User: The target is methylated-DNA--protein-cysteine methyltransferase from Oscillospiraceae: MEFHQKIYELVRRIPYGKVSSYGQLAVLAGRPGAARAVGHAMRVCRDPSIPCHRVVHQDGSTTASFDAIERHTQQRLLEAEGVLFSSDHKVIMSQFQWRPEIS

The starting binder is a nanobody: EVQLQASGGGLVQAGGSLRLSCAASGRTYRLYTTAWFRQAPGKEREFVTAIDLYNGSTSYTDSVKGRFTISRDNAKNTVYLEMNSLKPEDTAVYYCATTIVGVDPYSDGEKLYLYWGQGTQVTVSS

A model of the two together, with the target as the first chain:
Amino acid sequence: MEFHQKIYELVRRIPYGKVSSYGQLAVLAGRPGAARAVGHAMRVCRDPSIPCHRVVHQDGSTTASFDAIERHTQQRLLEAEGVLFSSDHKVIMSQFQWRPEIS
Amino acid sequence: EVQLQASGGGLVQAGGSLRLSCAASGRTYRLYTTAWFRQAPGKEREFVTAIDLYNGSTSYTDSVKGRFTISRDNAKNTVYLEMNSLKPEDTAVYYCATTIVGVDPYSDGEKLYLYWGQGTQVTVSS
């Protein structure tokens, strides 16, 4: 499976109301330290059925590709799913980061 | 910012037809999904139909299948709802809504719609 396709299948598994990070997805894809490659996969994704809005930075900050549309666009999408943000516009990662079963 | 203008509602006899329009303006180039919802008096707002603006796929709630058709004109940034064989139970305020992501029509996806029109009244008399 191509690396981008593997990332997209992992992103499909992020539950409604939860988030993942580039680093977490890199680890789950078997390439720890490949967070930049995950970021590229997210930027070139053209399939709107992939919930790319559920991927944030490790510190919970939103990504440039969504915020370039309109300020705080990714935050609005995540808040619609019940995700909470701090006053400095970061996801409360301790509560909302996806914790997949490793198998 | 995106603004939606819903229009085309009115009074029609049962068995009649109406065509609703949802015109989008503003930063429309990232819109991926547009849907129609309706709210009858004393009822909760319910999903009616949606169209994926990217690939054209459509979905419909069971009560309108075969009678309603959603379509798009991307050049005009407008989505249409053709309503045929109207019934008194179709009486409602119809709202169009749009978003920049794909929405599963069979999930709790109403919350993913970022921009909403003000609604247009459809009244079907018996």
């Amino acid at each position: 499976m191509e690396f981008h396709q593997k990332i997209y299948e992992l992103v499909r598994r992020i539950p409604y109301g939860k988030v993942s990070s580039y680093g977490q997805l890199a680890v789950l894809a078997g390439r720890p330290g490949a967070a930049r490659a995950v970021g590229h996969a997210m930027r070139v994704c053209r399939d709107p059925s992939i919930p790319c809005h559920r991927v944030v930075h490790q510190d919970g900050s939103t990504t440039a590709s969504f915020d370039a549309i309109e300020r705080h666009t990714q935050q609005r999408l995540l808040e619609a799913e019940g995700v909470l943000f701090s006053s400095d516009h970061k996801v409360i990662m301790s509560q909302f980061q996806w914790r997949p079963e490793i198998s | 910012e995106v603004q939606l203008q819903a229009s085309g509602g009115g009074l029609v006899q049962a068995g009649g037809s109406l065509r609703l329009s949802c015109a989008a303006s503003g930063r429309t180039y990232r819109l991926y999904t547009t849907a129609w919802f309706r709210q009858a008096p004393g009822k909760e707002r319910e999903f009616v139909t949606a169209i994926d603006l990217y690939n054209g796929s459509t979905s419909y709630t069971d009560s309108v299948k075969g009678r309603f058709t959603i379509s798009r004109d991307n050049a005009k940034n407008t989505v249409y709802l053709e309503m045929n064989s109207l019934k008194p139970e179709d009486t409602a305020v119809y709202y169009c809504a749009t978003t920049i992501v794909g929405v599963d029509p069979y999930s709790d996806g109403e919350k993913l719609y970022l921009y909403w029109g003000q609604g247009t009244q459809v009244t079907v008399s018996s």

How does it sit on the target?

Reply: Every structure and binding effect here is a computed estimate, not a measurement. Numbering is sequential along each chain, without an antibody scheme.

CDR3 makes most of the contacts. Binder I100, V101 and L114 gather around target L77, with I100 also reaching F66. Binder K111 and L112 rest on target A80 and E81, while Y115 hydrogen-bonds to target E70. CDR1 meets target I69, and all three binder loops touch target P48.

User: Binder G102 shares a backbone hydrogen bond with target P48. Does G102P strengthen or weaken the complex?

Reply: It is predicted to weaken it, and no reliable pose emerges. Proline lacks a backbone NH and restricts the loop, which may be awkward in this setting. The starting design remains the template, the best so far on which edits are made.

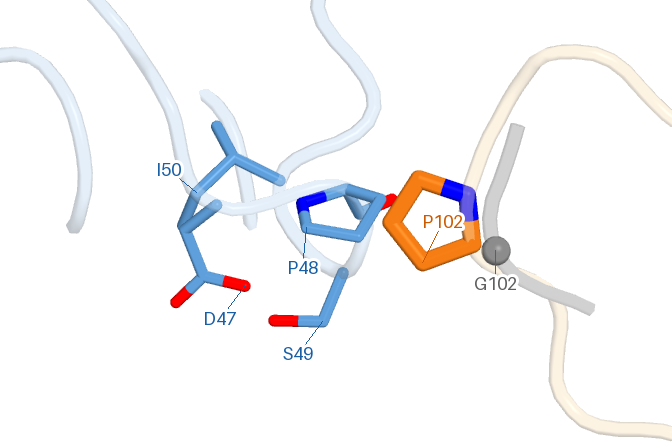
G102P laid onto the earlier pose, with the old side chain gray, the new one orange and target D47, P48, S49 and I50 blue. In every panel, a dashed line is a polar contact in that particular model; the text counts only contacts that most of the models share.

User: Binder I100 lies against target F66 and L77. True or false: I100E would boost affinity.

Reply: False; predicted affinity goes down. The binder cannot be placed with confidence, plausibly because a carboxylate is costly to bury against those hydrophobic residues.

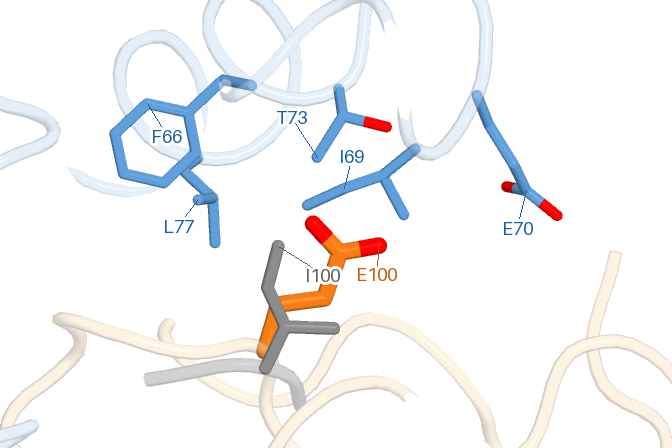
I100E laid onto the earlier pose, near target F66, T73 and L77.

User: Binder Y29 has no steady contact, R30 touches target I69, I100 touches F66 and L77, and V101 touches L77. How's binding affected by Y29H, R30V, I100N and V101L together?

Reply: Negatively, in the prediction, with no dependable pose. A polar asparagine on the hydrophobic patch is one suspect, but the four edits cannot be separated.

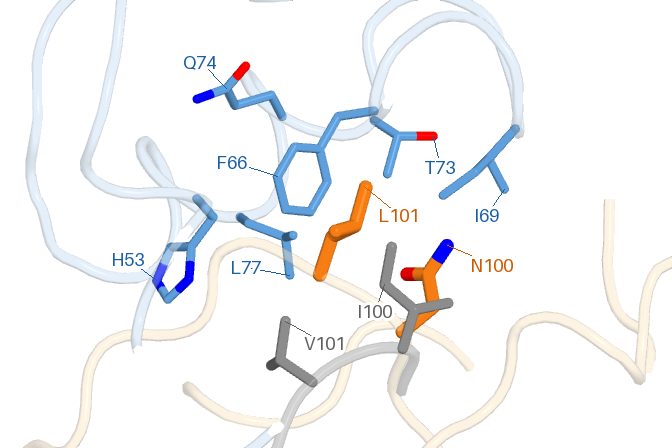
V101L and I100N laid onto the earlier pose, near target H53, F66 and L77.

User: Binder D108 grazes target Y16, K111 and L112 meet A80 and E81, and Y29 has no steady partner. Is the Y29W, D108W, K111I, L112Y variant a poorer binder than the template?

Reply: Yes, it is predicted to be poorer. Its placement is uncertain, so no contacts show which edit is responsible.

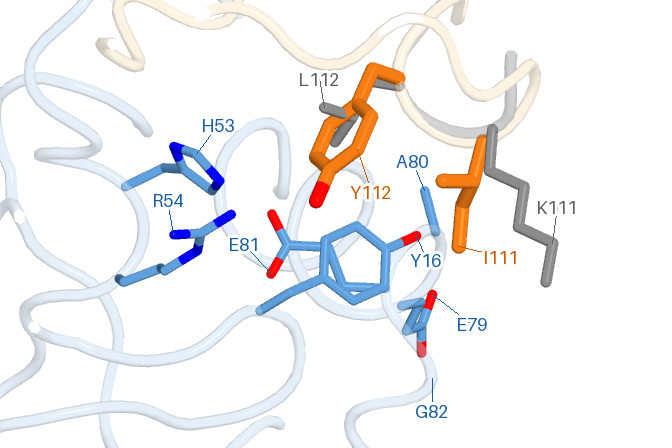
L112Y and K111I laid onto the earlier pose, near target Y16, A80 and E81.

User: Binder Y115, in CDR3, touches and hydrogen-bonds to target E70. Does Y115W enhance binding?

Reply: Yes, it enhances predicted binding and enters the template. Tryptophan keeps both E70 interactions and adds target I69, probably because its larger ring covers more nonpolar surface while still offering a hydrogen-bond donor. Binder R27 gains contacts with target A68 and I69, and R30 with F66, although G102 loses its bond to P48.

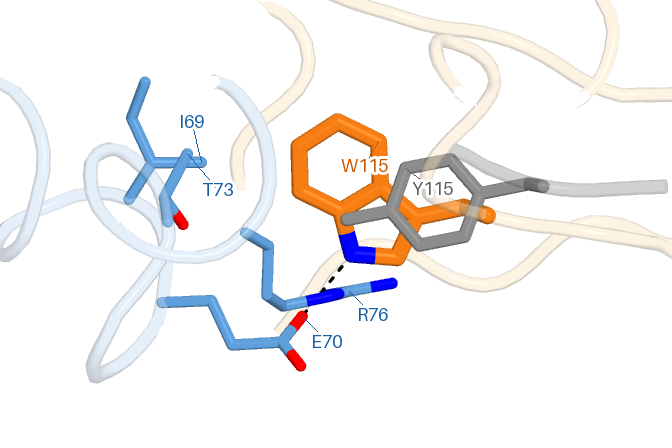
Y115W with target I69, E70, T73 and R76.

User: Binder T33, in CDR1, has no steady target contact. Does T33D strengthen or weaken the complex?

Reply: It weakens the modelled complex. Aspartate finds no partner either, and binder R30 loses target F66, suggesting an indirect disturbance of CDR1.

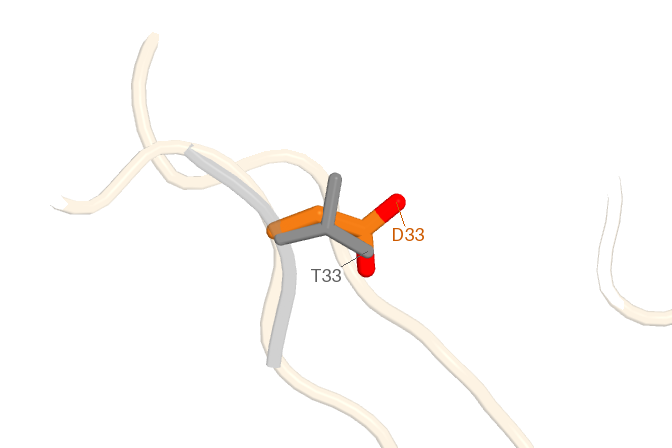
T33D, with no target residue close enough to draw.

User: Binder S107, in CDR3, also lacks a steady contact. True or false: S107G would boost affinity.

Reply: False; predicted affinity stays about level, and the template keeps serine. Glycine also stays clear of the target, which may explain the tolerance, though binder W115 stops nestling against target E70.

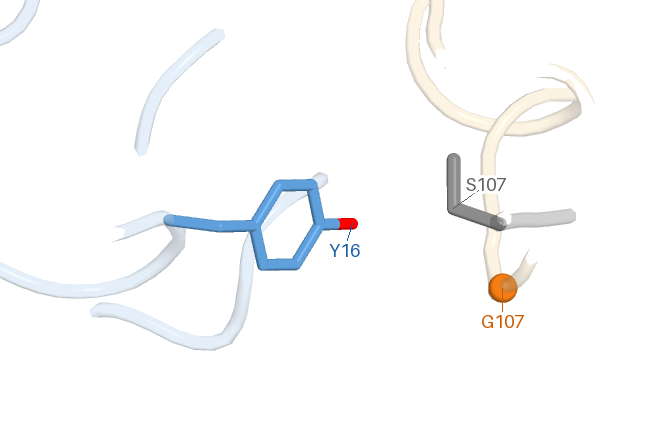
S107G with target Y16.

User: Binder Y32, in CDR1, rests on target P48. How's binding affected by Y32A?

Reply: Positively, by the prediction, so A32 is carried forward. Alanine still touches P48, and binder E1 gains a backbone hydrogen bond with target I69. A methyl group may be enough here, letting the binder settle more comfortably.

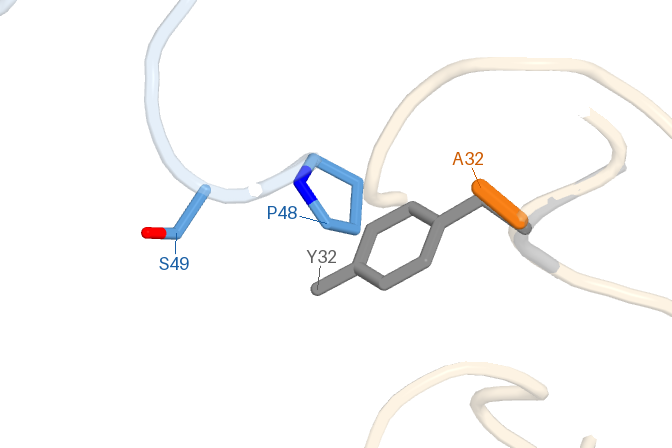
Y32A with target P48 and S49.

User: In this template, binder G102 only brushes target P48. Is the G102P variant a poorer binder now?

Reply: Yes, it is predicted to be far poorer. Proline contacts target S49 and P51, and binder L112 gains target L77 and A80, but binder E1, R27 and R30 each lose an interaction with target I69. Accommodating proline here may pull the other edge of the interface away.

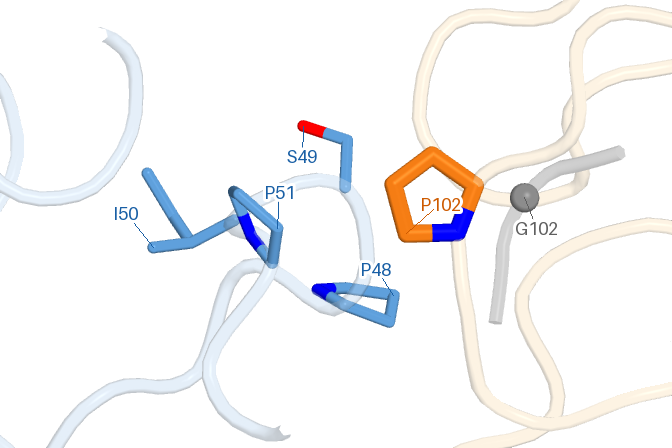
G102P with target P48, S49, I50 and P51.

User: Binder G109, in CDR3, makes no lasting contact. Does G109N enhance binding?

Reply: Yes, computed binding improves, and N109 joins the template. It hydrogen-bonds to target Y16 and the backbone of A80, while binder Y106 and L112 settle against Y16 and A80 respectively. The amide probably anchors this side, outweighing contacts that binder E1 and R27 lose around target A68 and I69.

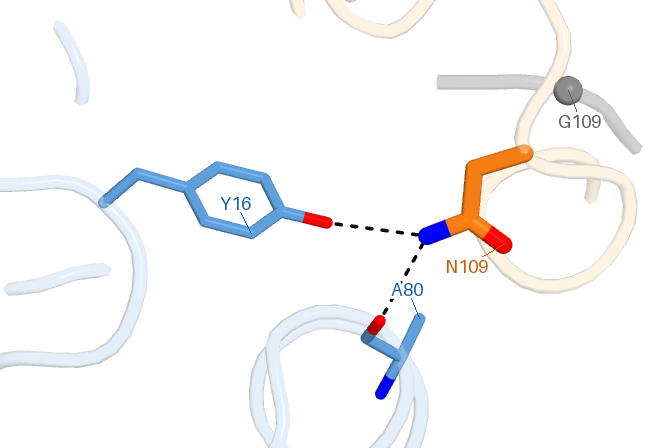
G109N with target Y16 and A80.

User: Binder A32 touches target P48, G102 again bonds to its backbone, W115 engages I69 and E70, and N55 in CDR2 has no steady partner. Do A32Y, N55D, G102A and W115Y together strengthen or weaken the complex?

Reply: They weaken the predicted complex. Y32 touches target P48 and S49, but D55 and A102 hold no contact, and Y115 only skims I69 and E70. Undoing two earlier gains plausibly contributes, though no edit is isolated.

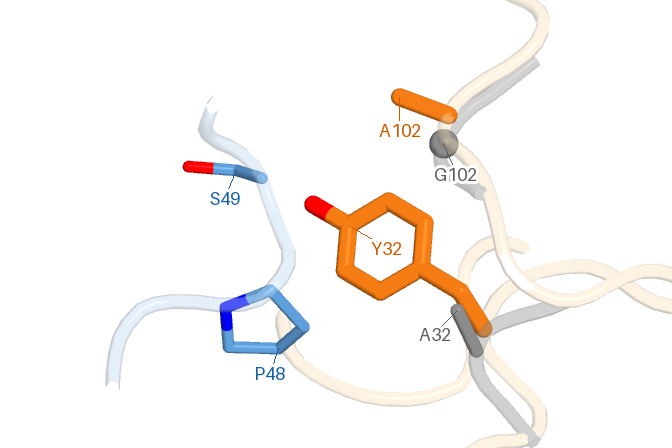
A32Y and G102A with target P48 and S49.

User: Binder S107 still has no steady contact. True or false: S107V would boost affinity.

Reply: False; expected affinity is about the same, and serine stays. Valine, like glycine, finds no partner, so this side chain seems to matter little.

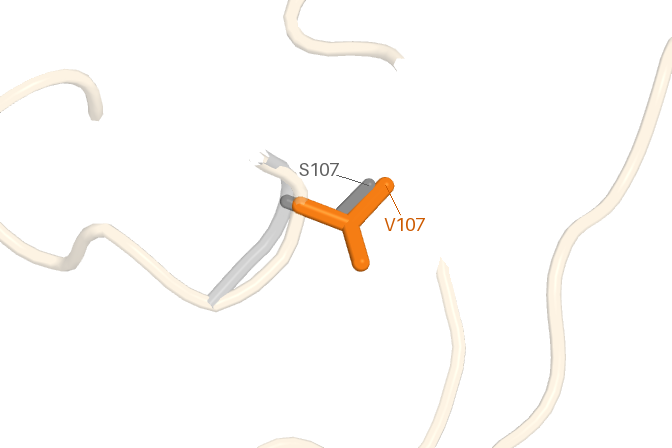
S107V, with no target residue near enough to show.

User: Binder K111, in CDR3, lies against target A80. How's binding affected by K111I?

Reply: Very negatively, according to the prediction, and no trustworthy pose remains. Lysine's flexible chain may lie along the surface with its charge in water, which branched isoleucine cannot imitate. The A80 contact alone does not explain so large a loss.

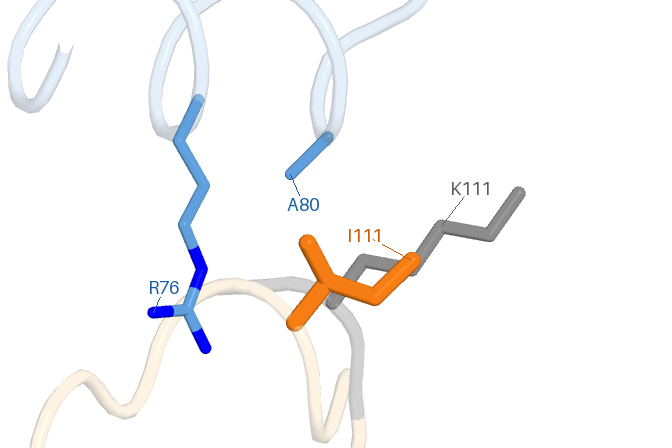
K111I with target R76 and A80.

User: Binder N109 hydrogen-bonds to target Y16 and the A80 backbone. Is the N109R variant a poorer binder than the template?

Reply: Yes, a poorer one as modelled. Arginine keeps the Y16 bond but loses the one to A80. The short amide seems better sized to bridge both.

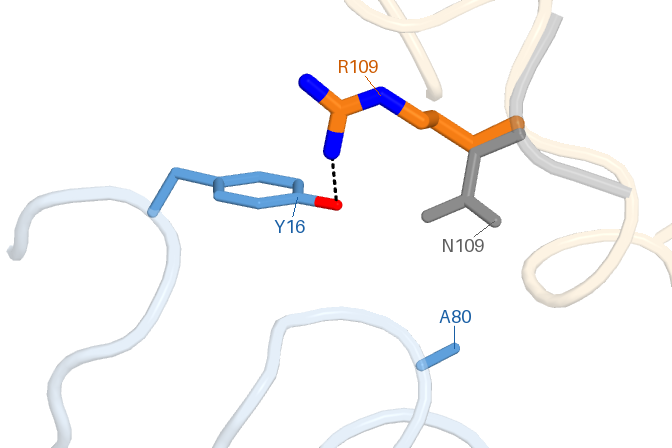
N109R with target Y16 and A80.

User: Binder W115 covers target I69 and hydrogen-bonds to E70. Does W115N enhance binding?

Reply: No, it greatly reduces predicted binding. Asparagine holds neither contact, and binder R30 loses a hydrogen bond to the backbone of target S65. A donor is apparently insufficient without the ring's reach and surface.

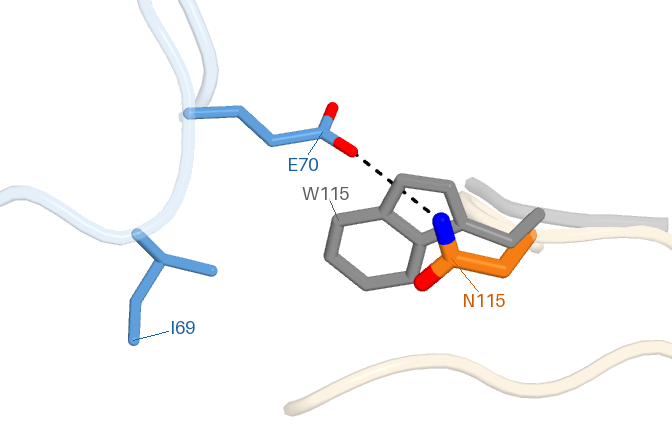
W115N with target I69 and E70.

User: Binder A32 meets target P48, T99 grazes L77, N109 bridges Y16 and A80, and W115 engages I69 and E70. Do A32Y, T99Y, N109M and W115T together strengthen or weaken the complex?

Reply: They sharply weaken it in the prediction, leaving the pose unresolved. Three previously favorable residues disappear at once, which is a likely cause, but the role of T99Y is unknown.

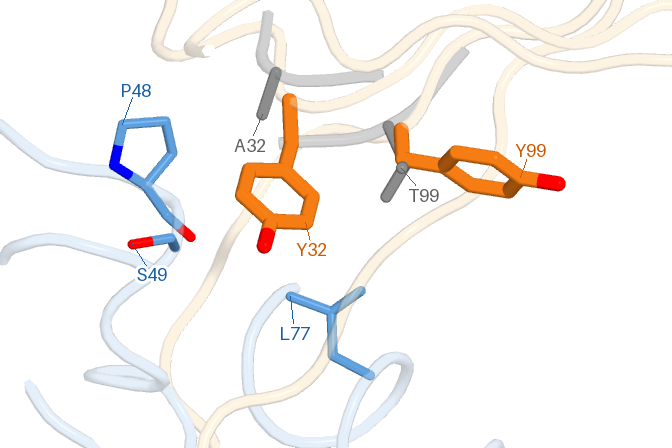
A32Y and T99Y laid onto the earlier pose, near target P48, S49 and L77.

User: Binder L114, in CDR3, sits on target L77, and its backbone hydrogen-bonds to R76. True or false: L114E would boost affinity.

Reply: False; predicted affinity falls steeply, with no convincing pose. Although target R76 offers an opposite charge nearby, hydrophobic contact with L77 appears to matter more.

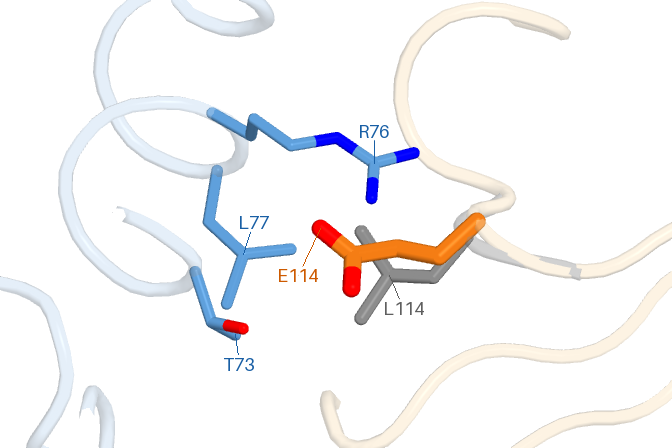
L114E laid onto the earlier pose, near target T73, R76 and L77.

User: Binder Y54, in CDR2, touches target D47 and P48. In CDR3, G102 bonds to the P48 backbone, while D104 and P105 have no steady contacts. How's binding affected by Y54S, G102P, D104G and P105K together?

Reply: Positively, in the prediction, and all four enter the template. P102 lies against target S49, I50 and P51, S54 just brushes S49, and G104 and K105 hold no contact. Binder R30 loses its bond to target S65.

Proline alone fares worse in both earlier trials, so context seems decisive. Changing 104 and 105 may relax the loop, and shrinking 54 may make room. The template has also acquired N109 since then, so no single edit earns the credit.

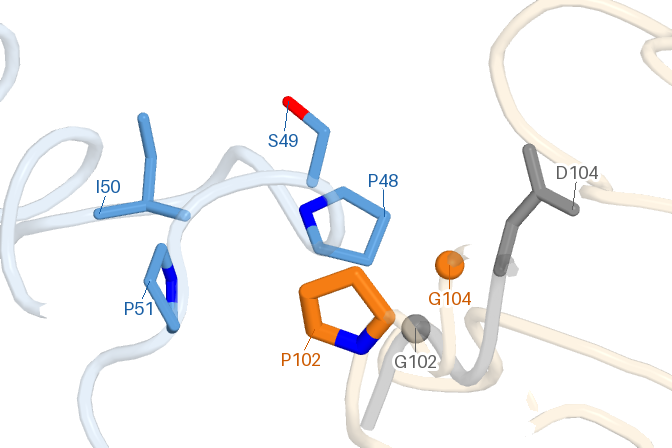
G102P and D104G with target P48, S49, I50 and P51.

User: Binder L31, in CDR1, makes glancing contact with target P48. Is the L31F variant a poorer binder than the template?

Reply: No, it is predicted to be better, and it is kept. Phenylalanine also only grazes P48. Binder Y29 gains target I69, and R30 meets target R46 despite their like charges, while I100 loses L77. CDR1 may be shifting, but the contacts do not clearly explain the gain.

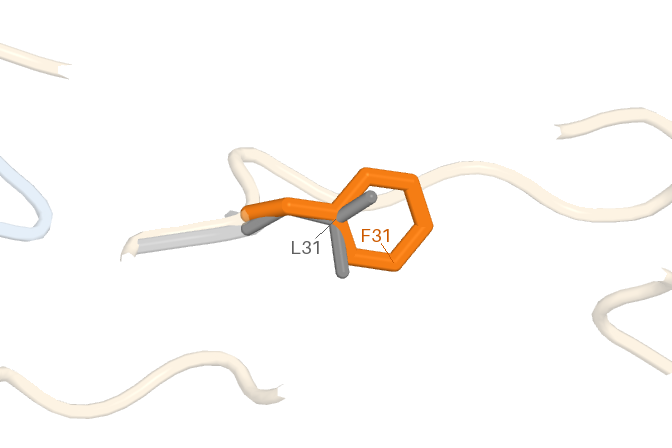
L31F, with no target residue close enough to draw.

User: Which design is best overall, and what does this target want from a binder?

Reply: The best carries L31F, Y32A, Y54S, G102P, D104G, P105K, G109N and Y115W: EVQLQASGGGLVQAGGSLRLSCAASGRTYRFATTAWFRQAPGKEREFVTAIDLSNGSTSYTDSVKGRFTISRDNAKNTVYLEMNSLKPEDTAVYYCATTIVPVGKYSDNEKLYLWWGQGTQVTVSS

It is predicted to bind far better than the start, with a confidently modelled interface.

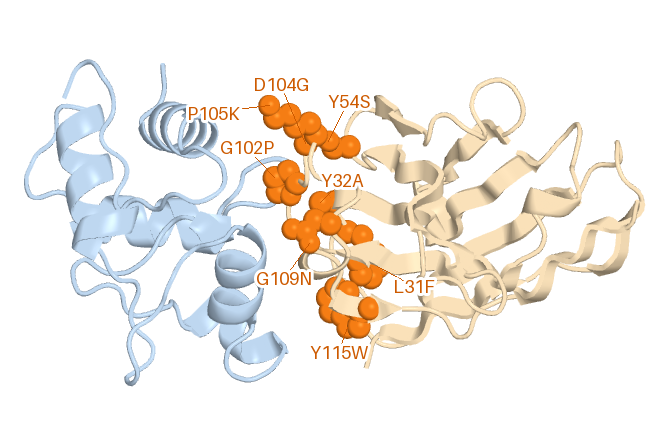
The whole final complex, with the target pale blue, the binder pale orange and side chains that differ from the start as orange spheres.

The predictions favor a hydrophobic CDR3 center against the target's helices: binder I100 on target F66, V101 on H53 and L77, and L114 on T73, R76 and L77. On one side, they favor a large aromatic at binder 115, preferably tryptophan, over target I69. On the other, they favor asparagine at 109 bridging target Y16 and A80, with binder Y106 on Y16 and binder K111 and L112 on A80.

Against the target loop from P48 to P51, they favor small alanine at binder 32, and proline at 102 only in the company of other edits. Phenylalanine at 31 seems to help indirectly, and 107 tolerates both glycine and valine.

They disfavor acidic residues at binder 33, 100 and 114, isoleucine at 111, arginine in place of N109, and a small polar side chain at 115.